The surface that this 94-residue minibinder covered on RuvA, a Holliday junction branch migration subunit from Chloroflexota, was a mostly helical patch of alanine, leucine and proline, bordered by charged side chains. All structures and binding effects described here were computed, and none was tested by experiment.

Target sequence: MARLQGEVLERGPGWLVVQVGGIGLQVTVPLPLAAAARVGEHVSLFTHLLVKEDGIGLYGFASDRDRELFETLLGVSGVGPRAALALLSALGPDALSEAIEQGDADALARAPGVGRKLAGRIVLELRGKLAAPSVPPDQRELVQALQALGYSREEAREALRATDLPADAPLEEKLRAVLSRLAR

Starting binder: SEEERRRFVRLLRRDFREQRAELEREGYTDEEVEMAQRYIIRQGFRRGPLAFARMIRARLGLPPEEAAEDAEAVAELRRAYGSGDRFFEALRRQ

In silico complex, binder last:
């Protein structure tokens, strides 16, 4: 999995230039991510490198969930990077996943460049196939506990990834550590 | 407290006004500005109350170490609305 961290040197529609050491890397990102960024701000991105016969594209996302959805969408015939980014930009990861699982092609078709036919194909190919959260089995109870406290599944997964937890610690200790990090 | 929540909402609205002015000068549409604001709230809710409070204060040039009361206000807002999208919709109406 590729990660990219650094200072934003430039911002434009759907792209950032991120400084990594002495190198400025242009990263294609969802429009709202680019618009929300400020020059001089530090960003941390989950990246996807797409290699094609006519070039190389580096794509960046605020979360692993967003990147996973992007990669999943690319697997659908007729869905390229532009359409996948448009869907993520317009709906966000939660609403996009929900629309696919509910068969709501009309919601998908509202994204720029996504017509009714393509939206229908996305639903047909992906409904029931969106990946389960990539949470180790021994942490499933932690995710459920965090969700019961009002955190989303994505929030819980992100917090668990960000927290170093001993594999053999009691559930209560793990939960306290994650909640302490989330509160602070 | 309700006063702390109102204070944080005022900070957030100030950040959003400054961002809108900047984005409009760069030619962004109203819809694109709204997408960016919704994104900021989603990221803030995802990262957690203290991180969100510090992010907003830093964007406004305010001391991030004074974020503790704002963090509690964010925690209360997260509980009240349940999601960033619902909070954004509430902000948009009022």
């Amino acid at each position: 999995m590729a990660r990219l961290q650094g200072e934003v040197l430039e911002r434009g529609p759907g792209w950032l230039v991120v400084q990594v050491g002495g190198i400025g890397l242009q990263v294609t990102v969802p429009l709202p991510l680019a618009a929300a960024a400020r020059v001089g701000e530090h960003v941390s991105l989950f990246t996807h490198l797409l290699v094609k016969e006519d070039g190389i594209g580096l794509y960046g996302f605020a979360s692993d969930r967003d990147r996973e959805l992007f990669e999943t969408l690319l697997g659908v015939s007729g869905v390229g990077p532009r359409a996948a980014l448009a869907l993520l930009s317009a709906l966000g990861p939660d609403a996009l996943s929900e629309a696919i699982e509910q068969g709501d092609a009309d919601a998908l078709a509202r994204a720029p460049g996504v017509g009714r036919k393509l939206a229908g194909r996305i639903v047909l190919e992906l409904r029931g196939k969106l990946a389960a959260p990539s949470v180790p089995p021994d942490q499933r109870e932690l995710v459920q506990a965090l969700q019961a406290l009002g955190y989303s599944r994505e929030e819980a997964r992100e917090a668990l990834r960000a927290t170093d937890l001993p594999a053999d610690a009691p559930l209560e200790e793990k939960l306290r550590a994650v909640l302490s990090r989330l509160a602070r | 407290s309700e006063e702390e929540r109102r204070r944080f909402v005022r900070l957030l609205r100030r950040d959003f006004r400054e961002q809108r002015a900047e984005l409009e000068r760069e030619g962004y549409t109203d819809e694109e500005v709204e997408m960016a604001q919704r994104y900021i709230i989603r990221q803030g809710f995802r990262r957690g109350p203290l991180a969100f409070a510090r992010m907003i204060r830093a964007r406004l040039g305010l001391p991030p170490e004074e974020a503790a009361e704002d963090a509690e206000a964010v925690a209360e807002l997260r509980r009240a609305y349940g999601s960033g999208d619902r909070f954004f919709e509430a902000l948009r109406r009022q």

In the starting model, the binder's second helix laid M35, A36, Y39 and I40 across the patch, while E22 and E26 on its first helix formed salt bridges with target R11. Each step mutated the current lead, meaning the best design up to that point.

The binder bearing Q43E was predicted to engage the target more tightly than the starting design. On helix 2, both the glutamine and the glutamate only grazed target A62, and the new negative charge lay near target D66, normally an unfavorable pairing. The contacts did not explain the gain, but this variant became the current lead.

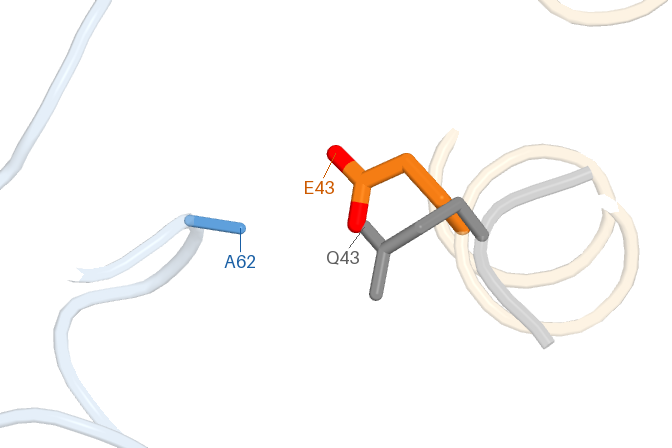
Q43E beside target A62, with the old side chain in gray, the new one in orange and the target in blue. Throughout, dashed lines are the polar contacts of just the one model drawn; a bond that most other predictions lack is treated as absent in the text.

Taken on its own, M35F appeared to disfavor binding strongly in the model. The helix 2 methionine had rested against target P32 and S89, whereas the phenylalanine variant could not be placed reliably. A rigid ring probably did not fit where a slender, flexible chain had, and M35 stayed.

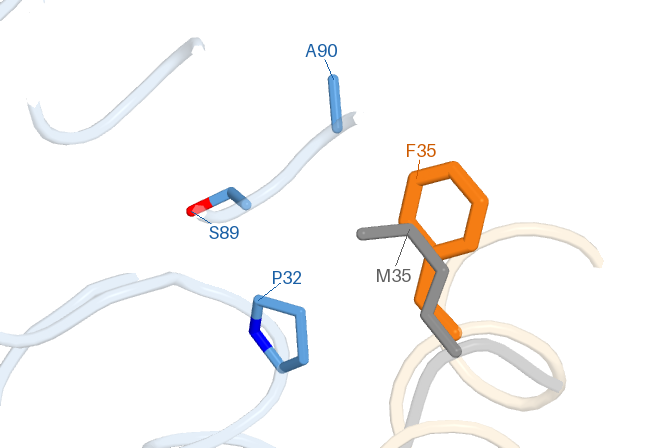
M35F with target P32, S89 and A90.

The thing to know about E32D was that it left the predicted interaction about the same. Shortening this helix 2 side chain by one carbon reduced its packing against target L31 to a light touch, suggesting that the contact contributed little. The mutation was not kept.

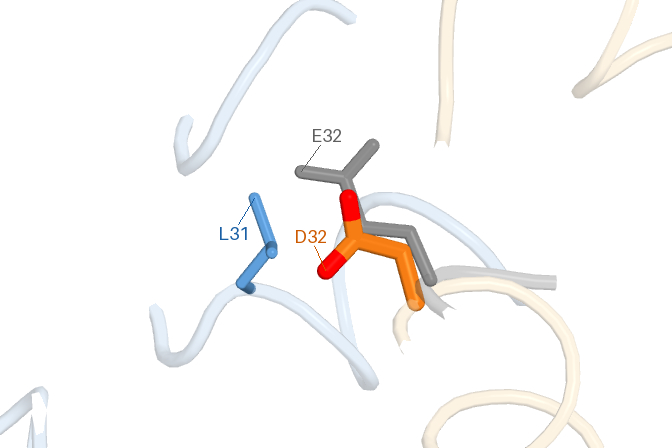
E32D next to target L31.

Carrying D15Y, the modeled complex appeared more stable than that of the current lead. The helix 1 aspartate had formed a salt bridge with target R38, which the tyrosine merely brushed, and binder E22 lost its own bridge to R38. These losses offered no explanation for the gain, though they showed how tallying salt bridges can mislead. D15Y joined Q43E in the current lead.

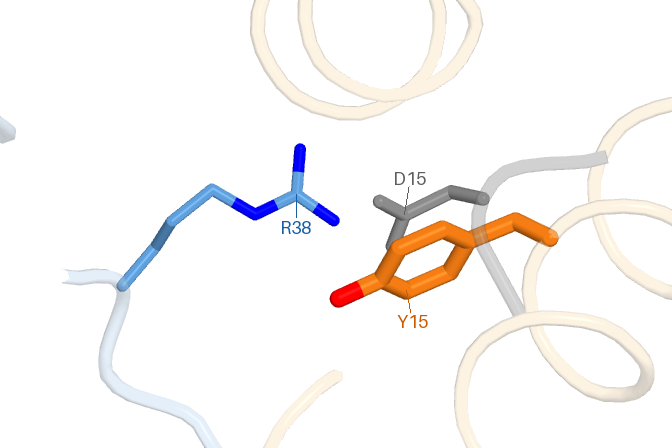
D15Y alongside target R38.

The next step combined E22Q, L23F, E43L and R46L, and the variant's predicted grip on the target loosened sharply. On helix 1, E22 had paired with target R11 and L23 had leaned on target A35; on helix 2, E43 had sat near target D66 and R46 had skimmed target A62. No dependable binding arrangement emerged for the variant. Lost charge pairing or crowding by the ring could have been responsible, but no single mutation could be blamed, and all four were discarded.

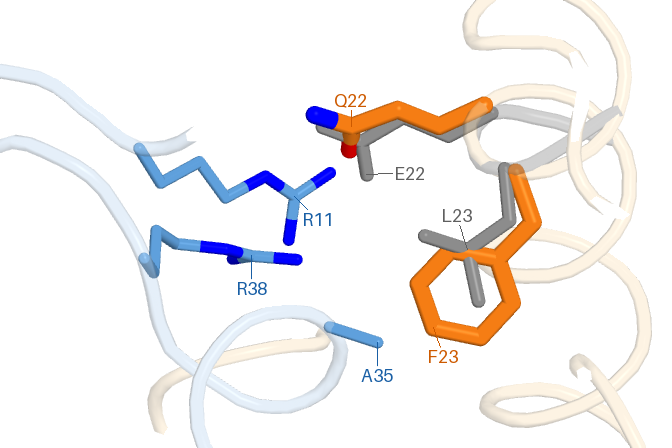
L23F and E22Q with target R11, A35 and R38, the variant overlaid on the earlier design's pose.

Once V33I was made, the computed interaction was preserved much as in the current lead. Although on helix 2, neither valine nor the slightly larger isoleucine made a lasting contact with the target, so the added carbon presumably had nothing to bind. Valine remained.

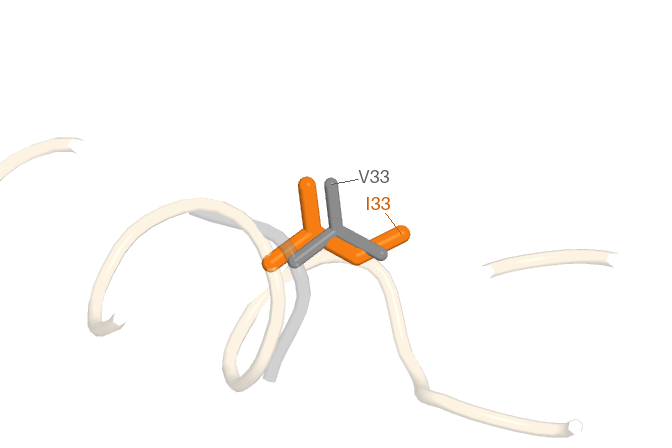
V33I, with no target residue near enough to draw.

The binder bearing M35Q, I40L, E43Q and A51R was expected to engage the target less tightly than the current lead. On helix 2, Q35 kept the contact with target P32 but lost that with S89, while L40 covered target A36 as isoleucine had. Binder Q43 again grazed target A62, and position 51 on helix 3 stayed out of steady contact. Both the polar replacement for methionine and the reversal of Q43E were plausible costs, but this step could not separate them. The set was dropped.

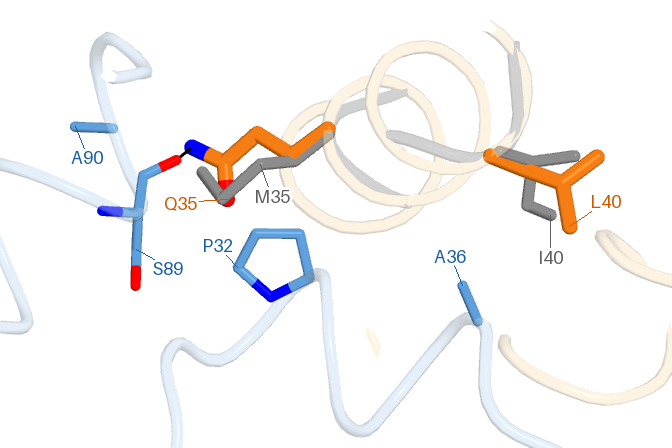
M35Q and I40L with target P32, A36, S89 and A90, the old binder overlaid on the new pose.

By itself, V74I appeared binding-neutral in the prediction. This helix 4 position had no consistent target contact with either side chain. Elsewhere, binder E22 regained its salt bridge with target R38, without evident benefit, and the current lead was unchanged.

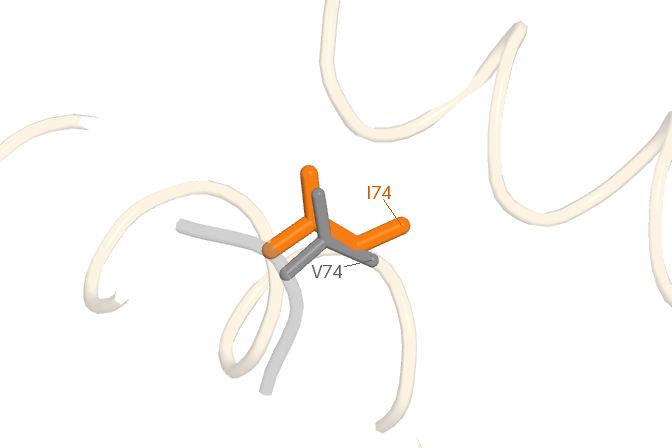
V74I, with no target residue within drawing range.

The point to note about Q19L, I40V, I41V and E89D was that together they strengthened the predicted interaction. On helix 1, Q19 had lightly touched target A35 and A36, and leucine brushed only A35. On helix 2, the smaller V40 retained just a glancing contact with target A36. Binder positions 41, on the same helix, and 89, on helix 5, made no regular contact before or after, while binder E22 gained a salt bridge with target R38. Leucine may have suited the nonpolar patch better than glutamine, but the credit belonged to the group, and all four entered the current lead.

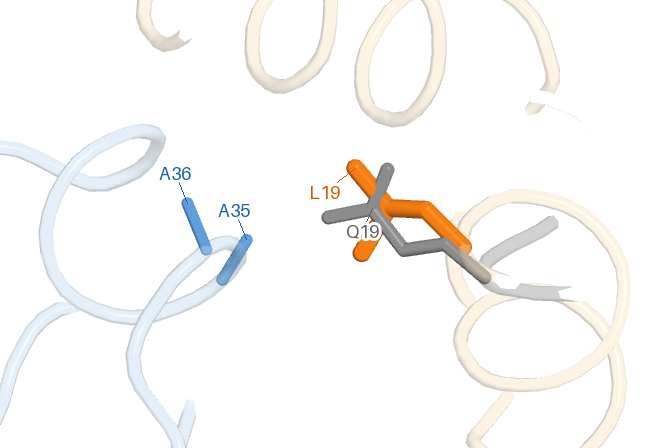
Q19L near target A35 and A36.

With R59K, the modeled complex appeared about as stable as that of the current lead. The helix 3 arginine had hydrogen-bonded to the backbone of target A36, formed a salt bridge with target E41, and lain against both E41 and the like-charged target R38. Lysine gave up the packing but kept both polar links and added a backbone hydrogen bond with R38. Either long, positive side chain seemed to serve, and arginine was retained.

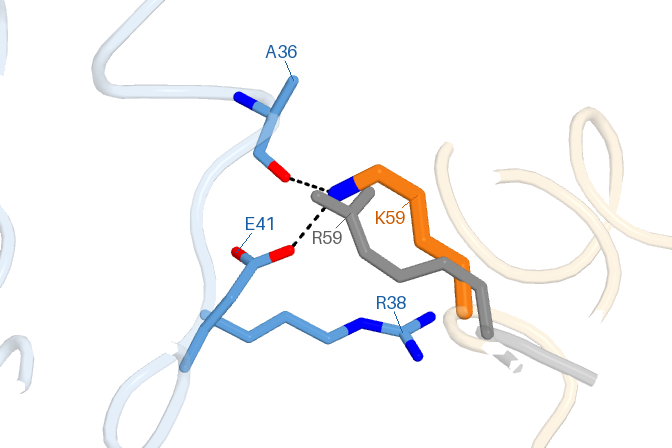
R59K with target A36, R38 and E41, the old binder superimposed on the new pose.

The predicted grip of the A36K variant loosened greatly. The binder's alanine, on helix 2, had made light contact with target P32, A35 and A36, and with lysine the model found no convincing fit. Those light contacts probably marked a close approach that left no room for a long, charged chain. The alanine stayed.

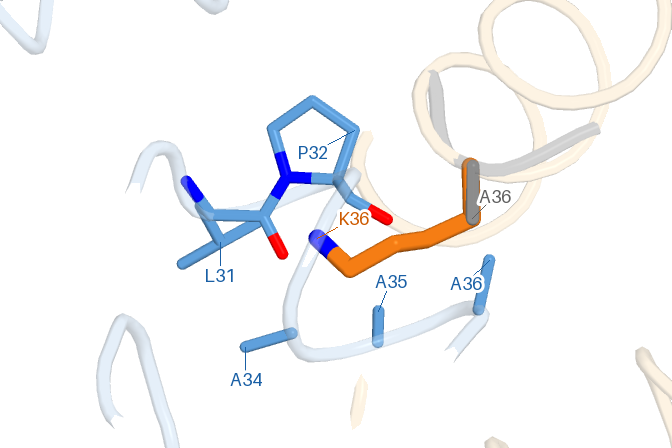
Binder A36K among target L31, P32, A34, A35 and A36, the variant overlaid on the earlier design's pose.

Once Y28F was made, the computed interaction was undermined. From the loop between helices 1 and 2, tyrosine had packed against target L31 and A35; phenylalanine kept A35 but exchanged L31 for target P13. Since the two differ only by a hydroxyl, that group may have helped to seat the ring. The mutation was set aside.

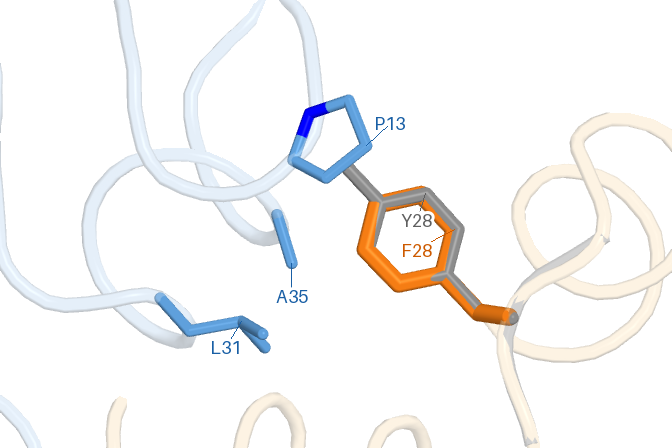
Y28F with target P13, L31 and A35, the old binder placed on the new pose.

The binder bearing R42M was predicted to engage the target far less tightly than the current lead. The helix 2 arginine had rested on target G92, whereas methionine found no stable partner. Binder E43 also no longer lay near target D66, hinting at a local shift. Arginine's reach and polar tip probably suited the exposed backbone here, as its hydrogen bond to the backbone of target L91 in the starting model suggested. R42 was kept.

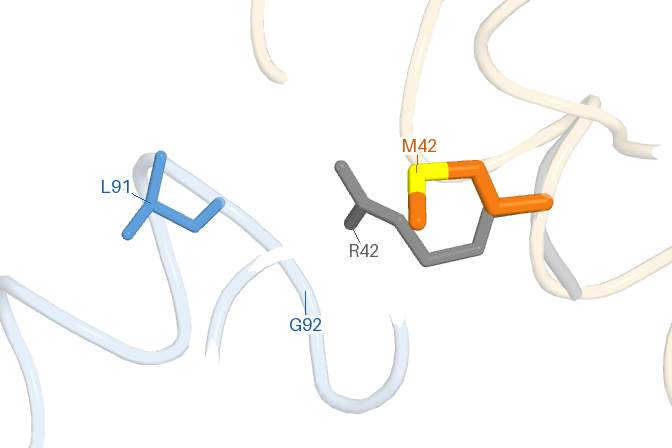
R42M by target L91 and G92, the old binder overlaid on the new pose.

Tried alone again, now in the updated lead, M35F appeared to disfavor modeled binding heavily. Methionine had still been lying against target P32 and S89, and the phenylalanine variant again lacked a trustworthy placement. The intervening mutations had apparently made no room for a ring, so methionine remained.

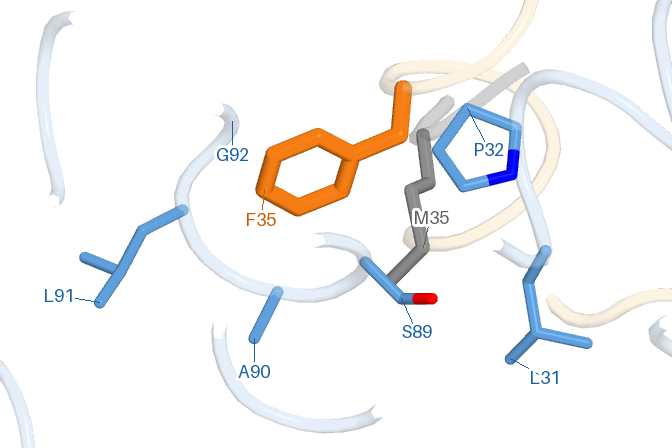
M35F amid target L31, P32, S89, A90, L91 and G92.

The thing to know about Y28H was that it greatly weakened the predicted interaction. The loop histidine lost target L31 and only skimmed target A35, while binder R42 came off target G92. This smaller, more polar ring fared worse than phenylalanine had, suggesting that the site favored a broad aromatic face as well as the hydroxyl. Tyrosine held its place.

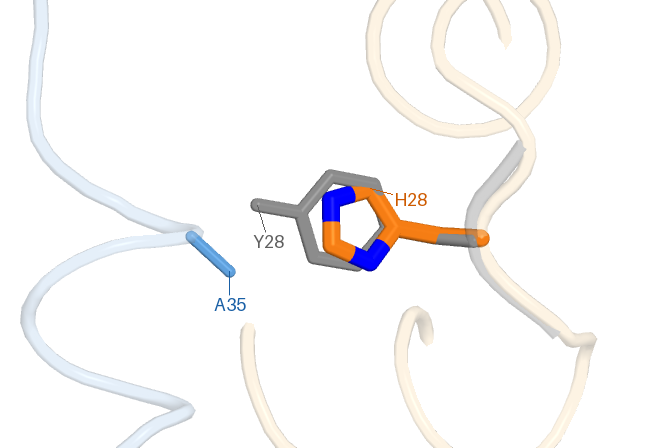
Y28H beside target A35, the old binder superimposed on the new pose.

Carrying L19N, the modeled complex appeared much less stable than that of the current lead. Both helix 1 side chains just brushed target A35, so the direct contact explained little. Farther away, binder R46 lost its hydrogen bond to the backbone of target A62 and its packing against target S63. Leucine may have steadied the binder's seating in a way that a polar amide could not, and it was retained.

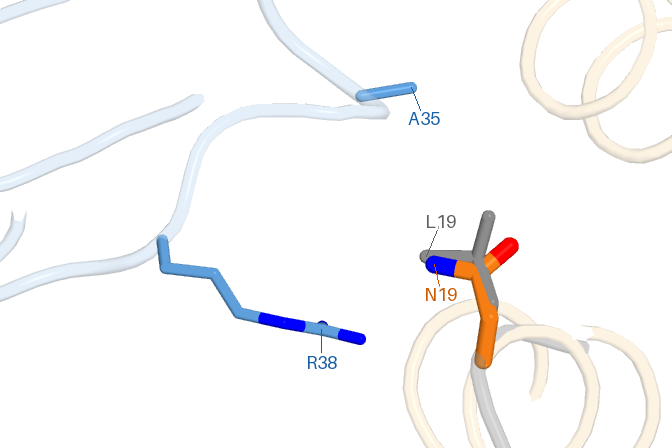
L19N with target A35 and R38, the old binder placed on the new pose.

The best design overall carried D15Y, Q19L, I40V, I41V, Q43E and E89D, and was predicted to bind far better than the starting design.

Final binder: SEEERRRFVRLLRRYFRELRAELEREGYTDEEVEMAQRYVVREGFRRGPLAFARMIRARLGLPPEEAAEDAEAVAELRRAYGSGDRFFDALRRQ

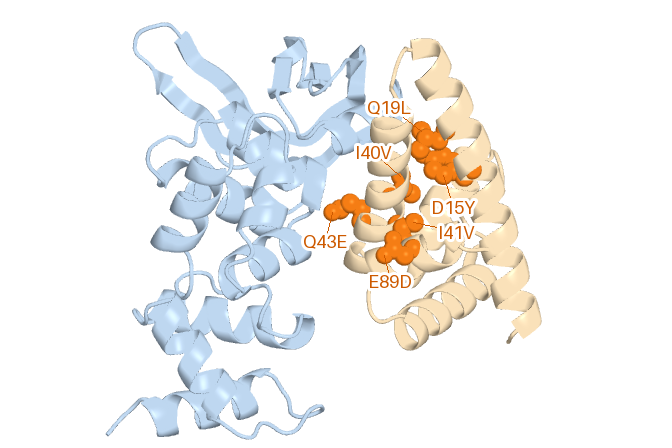
The whole final complex, with the target in pale blue, the binder in pale orange and the side chains that differ from the start as orange spheres.

Against this target, the predictions favored a closely fitted, largely nonpolar center. That meant a flexible methionine at binder position 35 against target P32 and S89, a small alanine at binder position 36, and tyrosine at 28 over target L31 and A35. Binder L23 and Y39 completed the packing, though neither was tested alone. Leucine was preferred to asparagine at binder position 19, and binder Y15 and E43 helped for reasons the contacts left unclear.

Around that center, the models favored long, charged binder side chains: E22 and E26 facing target R11, with E22 also reaching target R38, then R42 on target G92, R46 at target A62 and S63, and arginine or lysine at 59 facing target E41. Slightly enlarging binder residues 33 and 74 brought no predicted gain. The changes to avoid in the binder were a phenyl ring at 35, a long charged chain at 36, phenylalanine or histidine at 28, methionine at 42 and a short polar amide at 19.